The surface this nanobody covers on its target, a small ubiquitin-related modifier (SUMO) from flowering plants, is made of a beta strand, the helix beside it and the groove between them. Aromatic and aliphatic side chains line the groove, and lysines and arginines stand around its edges.

Target sequence: MSGIPNSEQEETKPSTDQLVHINLKVKDQNQNEVFFRIKRNTQLKKLMTAYCDRQSVDPNTIVFLFDGRRLKETQTPEELDMEDGDEIDAMLHQTGGSTI

Starting nanobody sequence: QVQLQESGGGLVQAGGSLRLSCAASGNLRSNAIMGWYRQAPGKEREFVAGITSGGSTDYADSVKGRFTISRDNAKNTVYLQMNSLKPEDTAVYYCAVDNGRSGWDVVAFDYWGQGTQVTVSS

Predicted structure:
């Protein structure tokens, strides 16, 4: 607890709007976009599940990337320092016998 | 399926007010989340406000204190009262709905209206 000083001047974190949502956009390879609002402490599994359900795609066929890095289901926007308006790429993951 | 029809846009002088309405038709679920986005020329579409069926609200920082979102669940209609309008509020305003497939932790707006133009002149 002593490690939560005024570092970063987190002047906006305990805002009057207790539920801090940020806007994220998920864009696929065809430039289709889905707009999300997600709480910063919510695991990205919820976003990934919502996206795949809405797009009627098998979750095992999709890789989500942020800044070129593969997202993990247990990560949160807060842990990744995602900002309002950030983009996530939804890429078709090849499940065939290729090592590449 | 859900269809959305916006109304109430127009031209207003800075400092003025407008009230937007968006009526939802089709199979709107009782736990649907309704909201407003806007897109100014040359800018990306941005969130304005959202509201749950229970009345919980969320606002973009740029509109807090000036805009009020409300809804009439019996009419499946969401409203945006816009007060103290500024030229930077000029945009096409879009009604958007998450038709009960997500929770408030993750809202995914699947249904969109055609947009209504709001122009604020100085």
């Amino acid at each position: 607890m002593s490690g939560i000083p005024n570092s970063e001047q987190e002047e906006t974190k305990p805002s009057t709007d207790q539920l801090v949502h940020i806007n994220l956009k998920v864009k696929d390879q065809n430039q289709n976009e889905v707009f999300f609002r997600i709480k910063r402490n919510t695991q990205l599994k919820k976003l990934m599940t919502a996206y795949c359900d809405r797009q009627s795609v098998d979750p095992n066929t999709i890789v989500f990337l942020f800044d070129g890095r593969r997202l993990k289901e247990t990560q949160t926007p807060e842990e990744l320092d995602m900002e309002d308006g950030d983009e996530i790429d939804a890429m078709l993951h090849q499940t065939g016998g290729s090592t590449i | 399926q859900v269809q959305l029809q916006e109304s109430g846009g127009g031209l207003v002088q800075a400092g003025g007010s407008l009230r937007l309405s968006c009526a939802a038709s089709g199979n709107l679920r009782s736990n649907a989340i309704m909201g407003w986005y806007r897109q100014a020329p040359g800018k990306e579409r941005e969130f304005v406000a959202g509201i749950t069926s229970g009345g919980s609200t969320d606002y973009a920082d740029s509109v807090k204190g000036r805009f009020t979102i409300s809804r009439d669940n019996a009419k499946n209609t969401v409203y945006l009262q816009m007060n103290s309008l500024k030229p930077e509020d000029t945009a096409v305003y879009y009604c958007a709905v998450d038709n009960g497939r997500s929770g408030w932790d993750v809202v995914a707006f699947d249904y969109w209206g055609q947009g209504t133009q709001v122009t604020v002149s100085s």

All structures and binding outcomes here were computed, not measured. Residues are numbered sequentially along each chain, without an antibody numbering scheme.

In the starting model, the binder's CDR3 loop ran alongside the target strand, with D105, V107 and F109 making backbone hydrogen bonds to target K39, R37 and F35. Binder V106 and A108 faced the groove, while framework residues Y37, R45 and W112 rested against target F35. Each trial mutated the best design so far, called the reference, and was compared with it.

The first trial made D58N in CDR2, and the verdict was reduced predicted binding. Binder D58 had formed a salt bridge with target R37. Asparagine, similar in size but neutral, only lay against that arginine. Binder F109 also gained a contact with R37, but in this design that apparently did not make up for the lost charge pair.

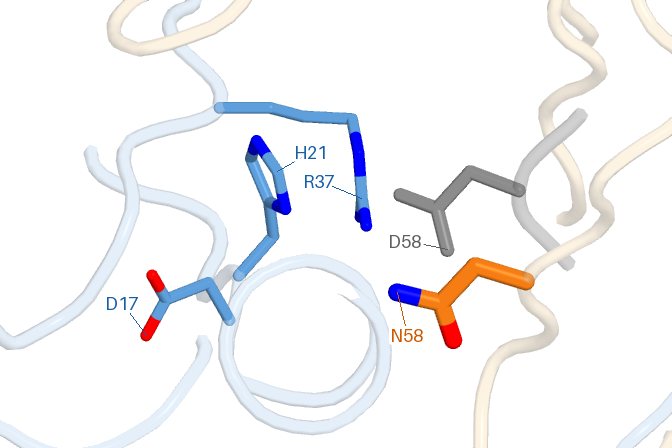
D58N near target D17, H21 and R37, with the old side chain gray, the new one orange and target residues blue. The close-ups each come from a single predicted structure, whose polar contacts are dashed; a bond that most other predictions lack is treated as absent in the text.

With D58E/V106P in place, the binder was predicted to underperform the reference by a wide margin. No reliable pose emerged. Glutamate kept the charge at 58 while lengthening its reach, and proline replaced a valine that had nestled among target F36, I38, K46 and L47. Proline restricts the backbone and could have distorted the paired stretch of CDR3, though the mutations were not tested separately.

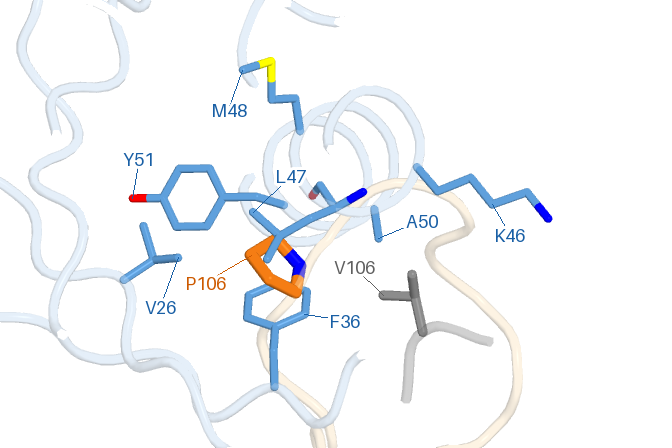
V106P overlaid on the earlier design's pose, with target F36, K46, L47 and A50 among the residues drawn.

Introducing D110N into CDR3 kept predicted affinity about where it was. Binder D110 had made a salt bridge with target R54, and asparagine stayed against the arginine without it. Binder R101 also lost its contact with R54, ending a close approach of like charges. Either the salt bridge was worth little or the two changes offset each other. The starting design remained the reference.

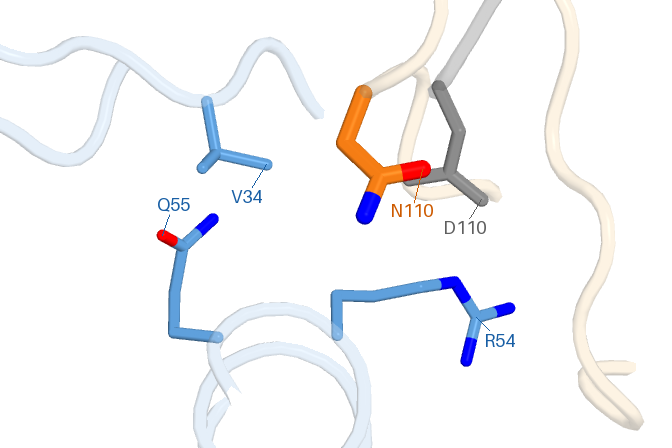
D110N beside target V34, R54 and Q55.

The D58Y/F109M variant, modelled with the target, was seemingly a weaker binder. Tyrosine at 58 lay against target R37 but could not replace the salt bridge. Methionine at 109 kept the backbone pairing with target F35, and binder W104 lost its packing against target H21. The result resembled that of D58N, although the methionine may have contributed.

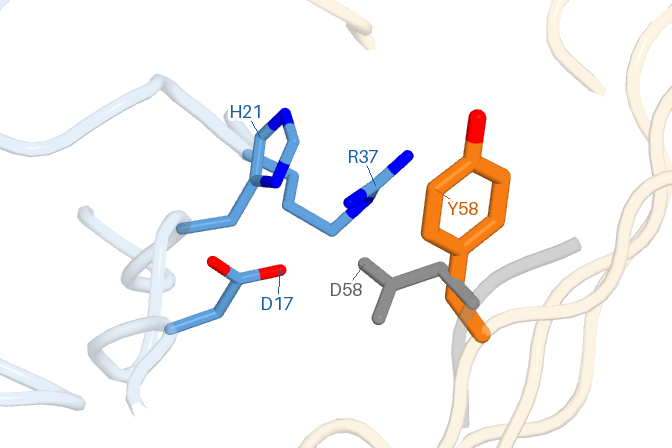
D58Y with target D17, H21 and R37.

Carrying D105Y, the binder was greatly impaired in predicted binding. In CDR3, D105 had formed salt bridges with target K39 and K46. Tyrosine preserved the backbone pairing and side-chain contact with K39, and binder W104 gained a contact there too, but the salt bridges were gone. This lysine-rich end of the groove seemed to favor a negative charge over additional packing.

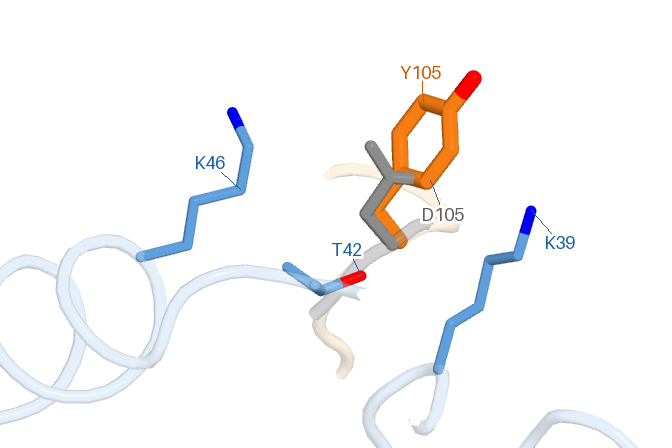
D105Y among target K39, T42 and K46.

The predicted affinity of the F109V/D110T variant increased. Valine at 109 kept the backbone pairing with target F35, now packed against that residue as well, and added a backbone hydrogen bond to target R54. Threonine at 110 touched R54 without the old salt bridge, and binder R101 again withdrew from it. Both new residues are beta-branched and favor extended backbones, which may suit a loop bound as a strand. Neither could be credited alone, and both were carried into the new reference.

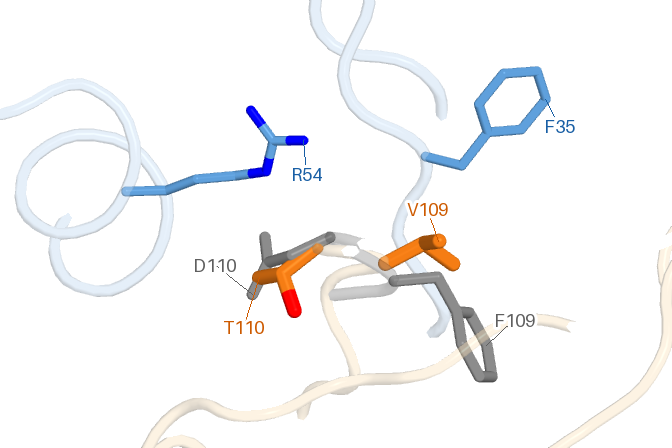
F109V and D110T with target F35 and R54.

The verdict on A108F was sharply reduced predicted binding. The binder's alanine had sat against target F36, whereas phenylalanine reached V34, F36, A50, Y51 and R54. Broader contact did not mean a better fit. The ring was probably too bulky for the space between strand and helix while CDR3 stayed paired with the target.

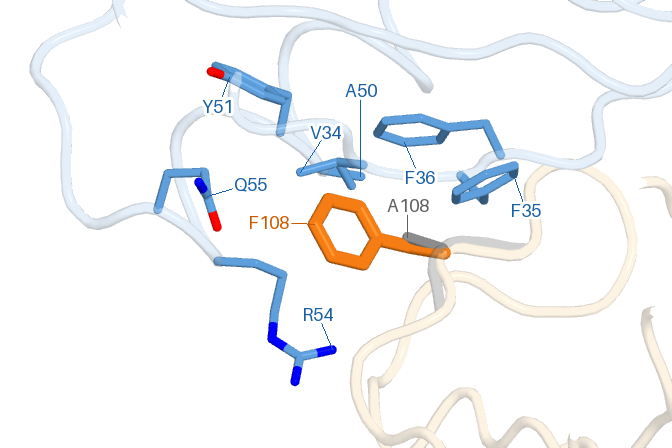
A108F with target V34, F36, A50, Y51 and R54 among its neighbors.

With S102K in CDR3, the binder fell far short of the reference in predicted binding. The serine had only grazed target A50, and lysine found no lasting partner. So small a change in contacts did not explain the loss. One possibility is that a long, positive side chain was unwelcome near a helix bearing target K46 and R54.

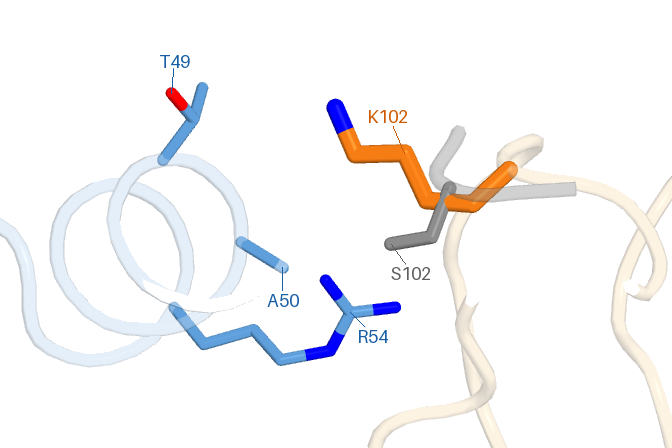
S102K near target T49, A50 and R54.

Introducing G100S/V106D lowered predicted affinity greatly. The complex could no longer be modelled with confidence. Binder G100 had made no persistent target contact, while V106 had occupied the largely hydrophobic pocket formed by target F36, I38, K46 and L47. Burying a carboxylate there would be costly, which makes V106D a likely cause, although serine could also have altered the loop's shape.

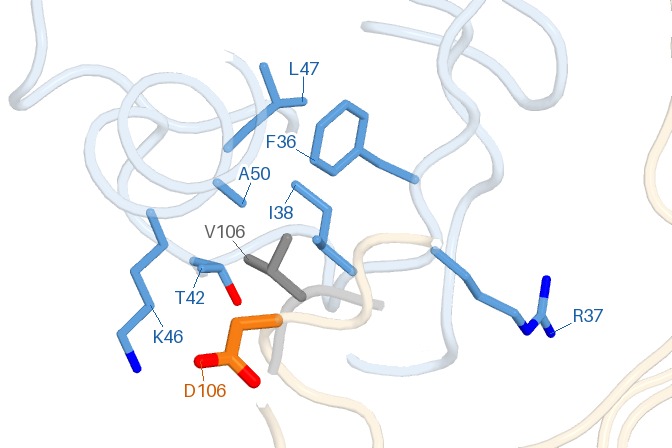
V106D with target F36, I38, K46 and L47 among the surrounding residues.

Modelled in complex with the target, D105V/V109I appeared to be a much weaker binder. Valine at 105 touched target K46 but lost the salt bridges to K39 and K46, along with the backbone pairing to K39. Isoleucine at 109 retained the contacts with target F35 but dropped the hydrogen bond to R54, and binder W104 stopped packing on target H21. Given D105Y, removing the aspartate plausibly accounted for much of the loss.

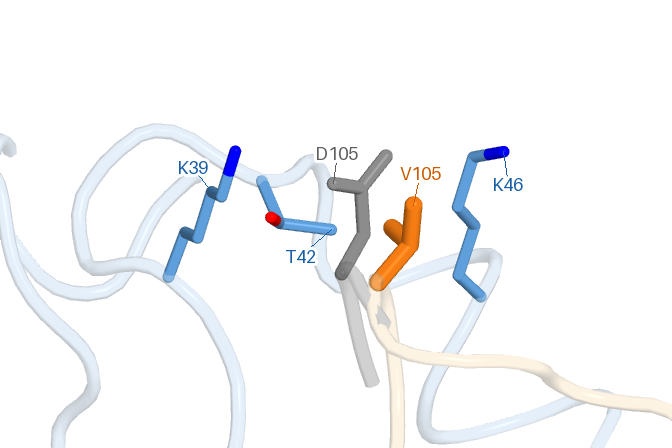
D105V beside target K39, T42 and K46.

Carrying A32S/D58N, the binder was improved in predicted binding. Position 32, in CDR1, had no stable target contact as either alanine or serine. At 58, a hydrogen bond to target R37 replaced the aspartate's salt bridge to R37 and its hydrogen bond to H21. Binder D105 now packed against target K39 instead of forming a salt bridge with it, while W104 lost its packing on target H21 and V106 its packing on target L47.

These contacts did not explain the gain. D58N alone had been unfavorable in the starting design, so the serine, the earlier CDR3 mutations or both may have changed the outcome. The pair was carried into the new reference.

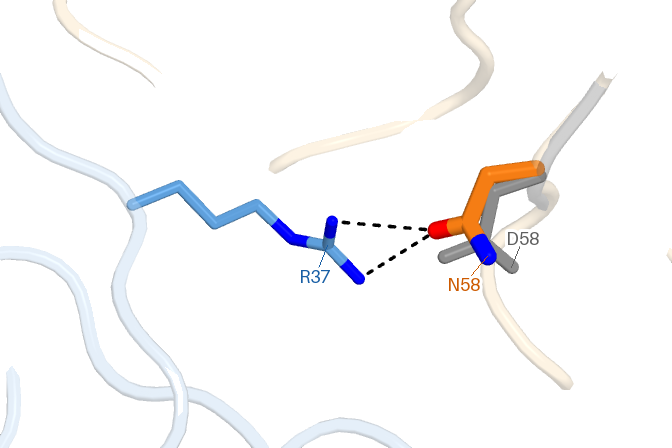
D58N beside target R37, with the old binder overlaid on the new pose.

The A108S variant's predicted affinity decreased steeply. Binder A108 had rested against target F36 and R54, and with serine there was no dependable pose. Serine is barely larger, but its hydroxyl would have to shed water to sit against an aromatic ring. Together with A108F, this suggested that the site needs a side chain both small and nonpolar.

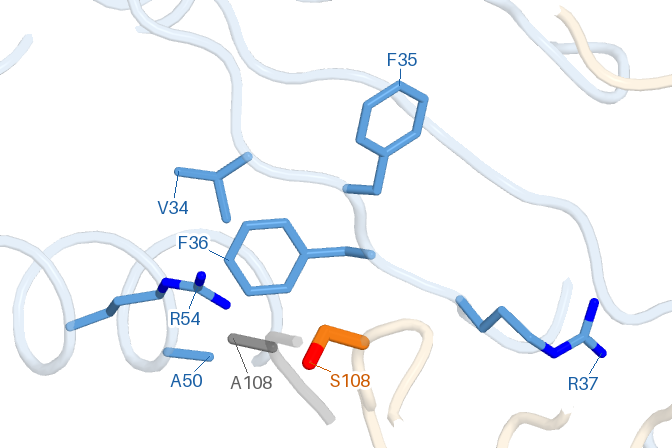
A108S with target F36, A50 and R54 among the nearby residues.

For G100D, the verdict was greatly reduced predicted binding. Glycine and aspartate alike only brushed target R54, so the new charge found no salt bridge. Elsewhere, binder Y37 lost contact with target F35, and D105 went back from packing against target K39 to a salt bridge with it. The local contacts offered little explanation, but CDR3 may depend on a backbone shape that glycine adopts most easily.

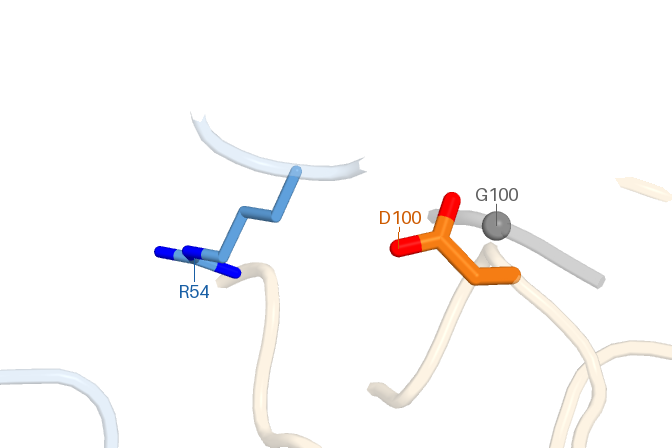
G100D next to target R54.

With D105T in place, the binder underperformed the reference in the predictions. Threonine kept the backbone pairing with target K39 but touched T42, giving up the packing on K39 and K46 and the salt bridge to K46. Binder N58 also lost its hydrogen bond to target R37, and V109 its packing on target F35. A small polar residue was apparently no substitute for the charge.

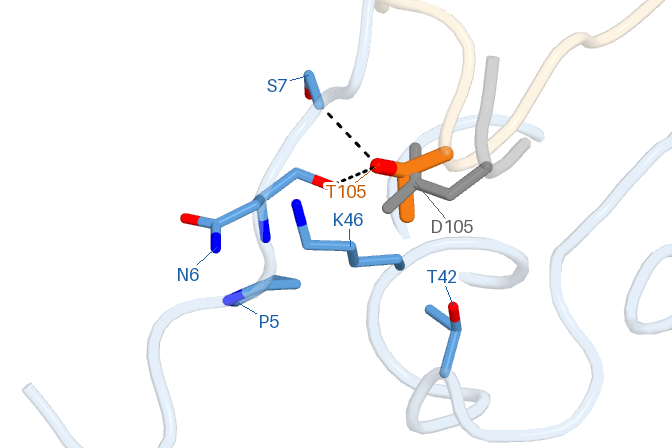
D105T with target P5, N6, S7, T42 and K46, the old binder overlaid on the new pose.

Introducing D105E/V106F lowered predicted affinity severely. The model gave no trustworthy placement of the binder. Glutamate retained the charge that had paired with target K46 but carried it farther out, and phenylalanine put a large ring where valine had fitted against target F36, I38 and K46. Crowding was a plausible cause, leaving open whether glutamate alone would be tolerated.

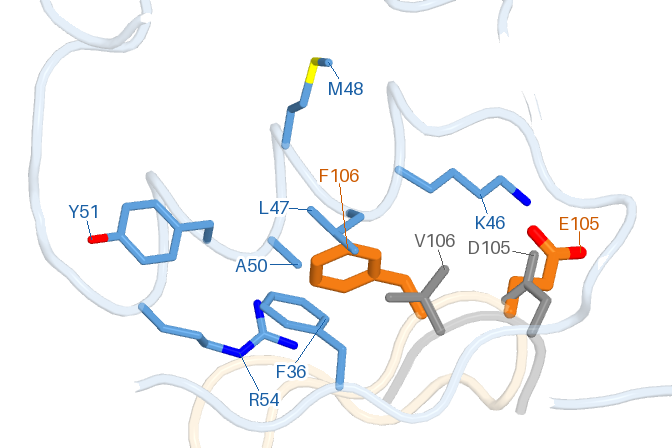
V106F and D105E overlaid on the earlier design's pose, with target F36, K46, L47 and A50 among the residues drawn.

The modelled V106T/V109A variant was seemingly a far weaker binder. It too lacked a convincing pose. Threonine has nearly valine's shape but brought a hydroxyl to the position that had packed against target F36 and I38. Alanine at 109 shortened the side chain that had rested on target F35 and removed its beta branching. Either mutation could have loosened the hydrophobic contact along the strand.

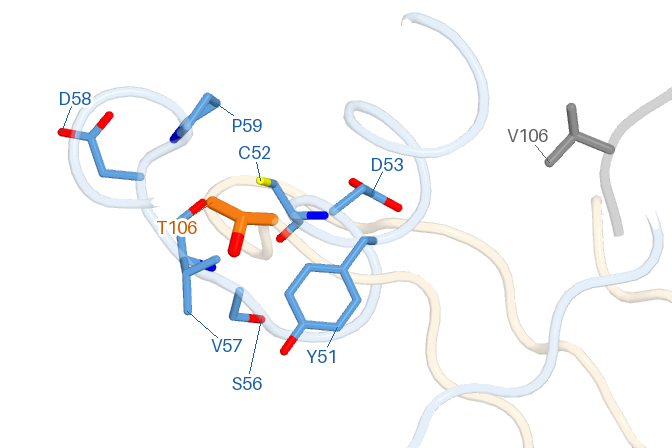
V106T overlaid on the earlier design's pose, with target Y51, C52, D53 and V57 among the residues drawn.

Carrying N58S/D105N, the binder was heavily impaired in predicted binding. Its position on the target became uncertain. Serine shortened the side chain that had hydrogen-bonded to target R37, while asparagine at 105 kept aspartate's shape without the charge that had paired with target K46. This agreed with the other neutral replacements at 105, though N58S may have shared responsibility.

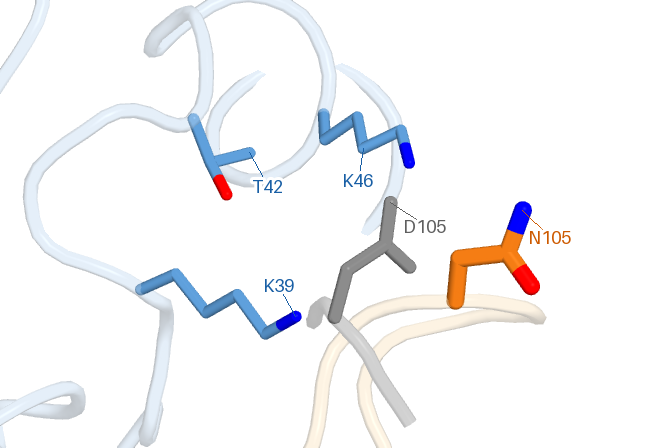
D105N among target K39, T42 and K46.

The I33V variant's predicted affinity increased. Neither isoleucine nor valine at this CDR1 position made sustained contact with the target. Elsewhere, binder R29 gained a salt bridge with target D53, and the backbone of G100 a hydrogen bond to target R54. Binder W104 lost its backbone hydrogen bond to target H21, and A108 its packing on R54. Trimming one methyl group may have let the loops settle differently against the helix. I33V was kept in the new reference.

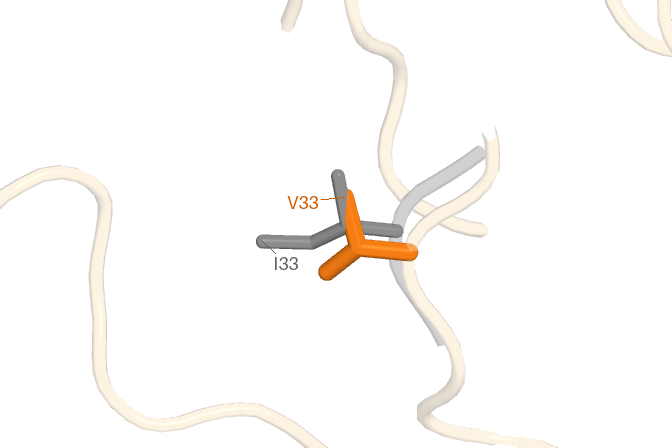
I33V, with no target residue close enough to be drawn.

Tried on this reference, G100S/V106D drew a verdict of greatly reduced predicted binding. As before, no pose was reliable. Serine now replaced a glycine whose backbone bonded to target R54, and aspartate again replaced the valine facing target F36, I38 and K46. Even with a lysine at its rim, the pocket seemed a poor home for a charge, though the two mutations remained unseparated.

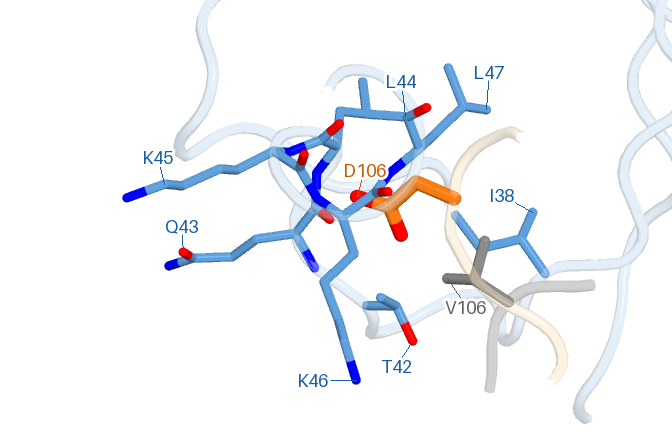
V106D overlaid on the earlier design's pose, with target I38, T42, K46 and L47 among the residues drawn.

The best design overall carried A32S/I33V/D58N/F109V/D110T. It was predicted to bind far better than the starting nanobody, with a confidently modelled interface.

Final nanobody sequence: QVQLQESGGGLVQAGGSLRLSCAASGNLRSNSVMGWYRQAPGKEREFVAGITSGGSTNYADSVKGRFTISRDNAKNTVYLQMNSLKPEDTAVYYCAVDNGRSGWDVVAVTYWGQGTQVTVSS

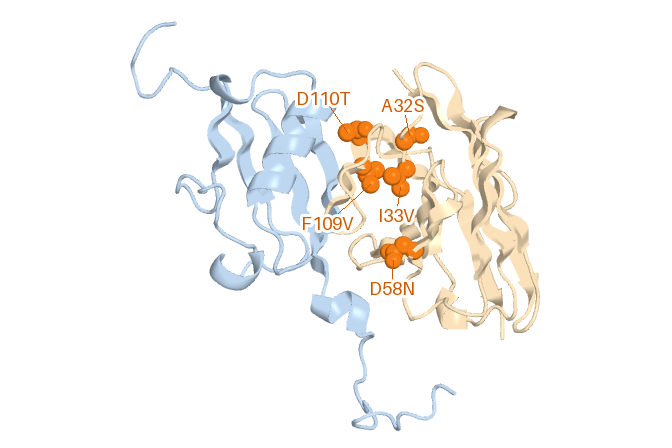
The whole final complex, with the target pale blue, the binder pale orange and side chains that differ from the start as orange spheres.

The predictions favor a binder that extends the target's sheet, pairing the backbone at CDR3 positions 105, 107 and 109 with target K39, R37 and F35. Along that stretch, they favor aspartate at 105 for target K46, a compact hydrophobic valine at 106 against F36 and I38, and a small nonpolar alanine at 108. Valine at 109 and threonine at 110 did well as a pair, with framework Y37 and W112 also covering target F35.

Around this core, the best model met target R54 with binder D98, the G100 backbone and S102, target D53 with binder R29, and target R37 with binder F47 and N58. Framework D61 reached target S15 and T16. A negative charge appeared dispensable at 110, and its value at 58 depended on the rest of the binder. Small CDR1 changes away from direct contact are worth exploring.

The predictions argue against neutral replacements at 105, a bulky or polar residue at 108, aspartate at 100 and lysine at 102. Proline, aromatic, polar or charged residues at 106 also look best avoided, although each was tested only alongside another mutation.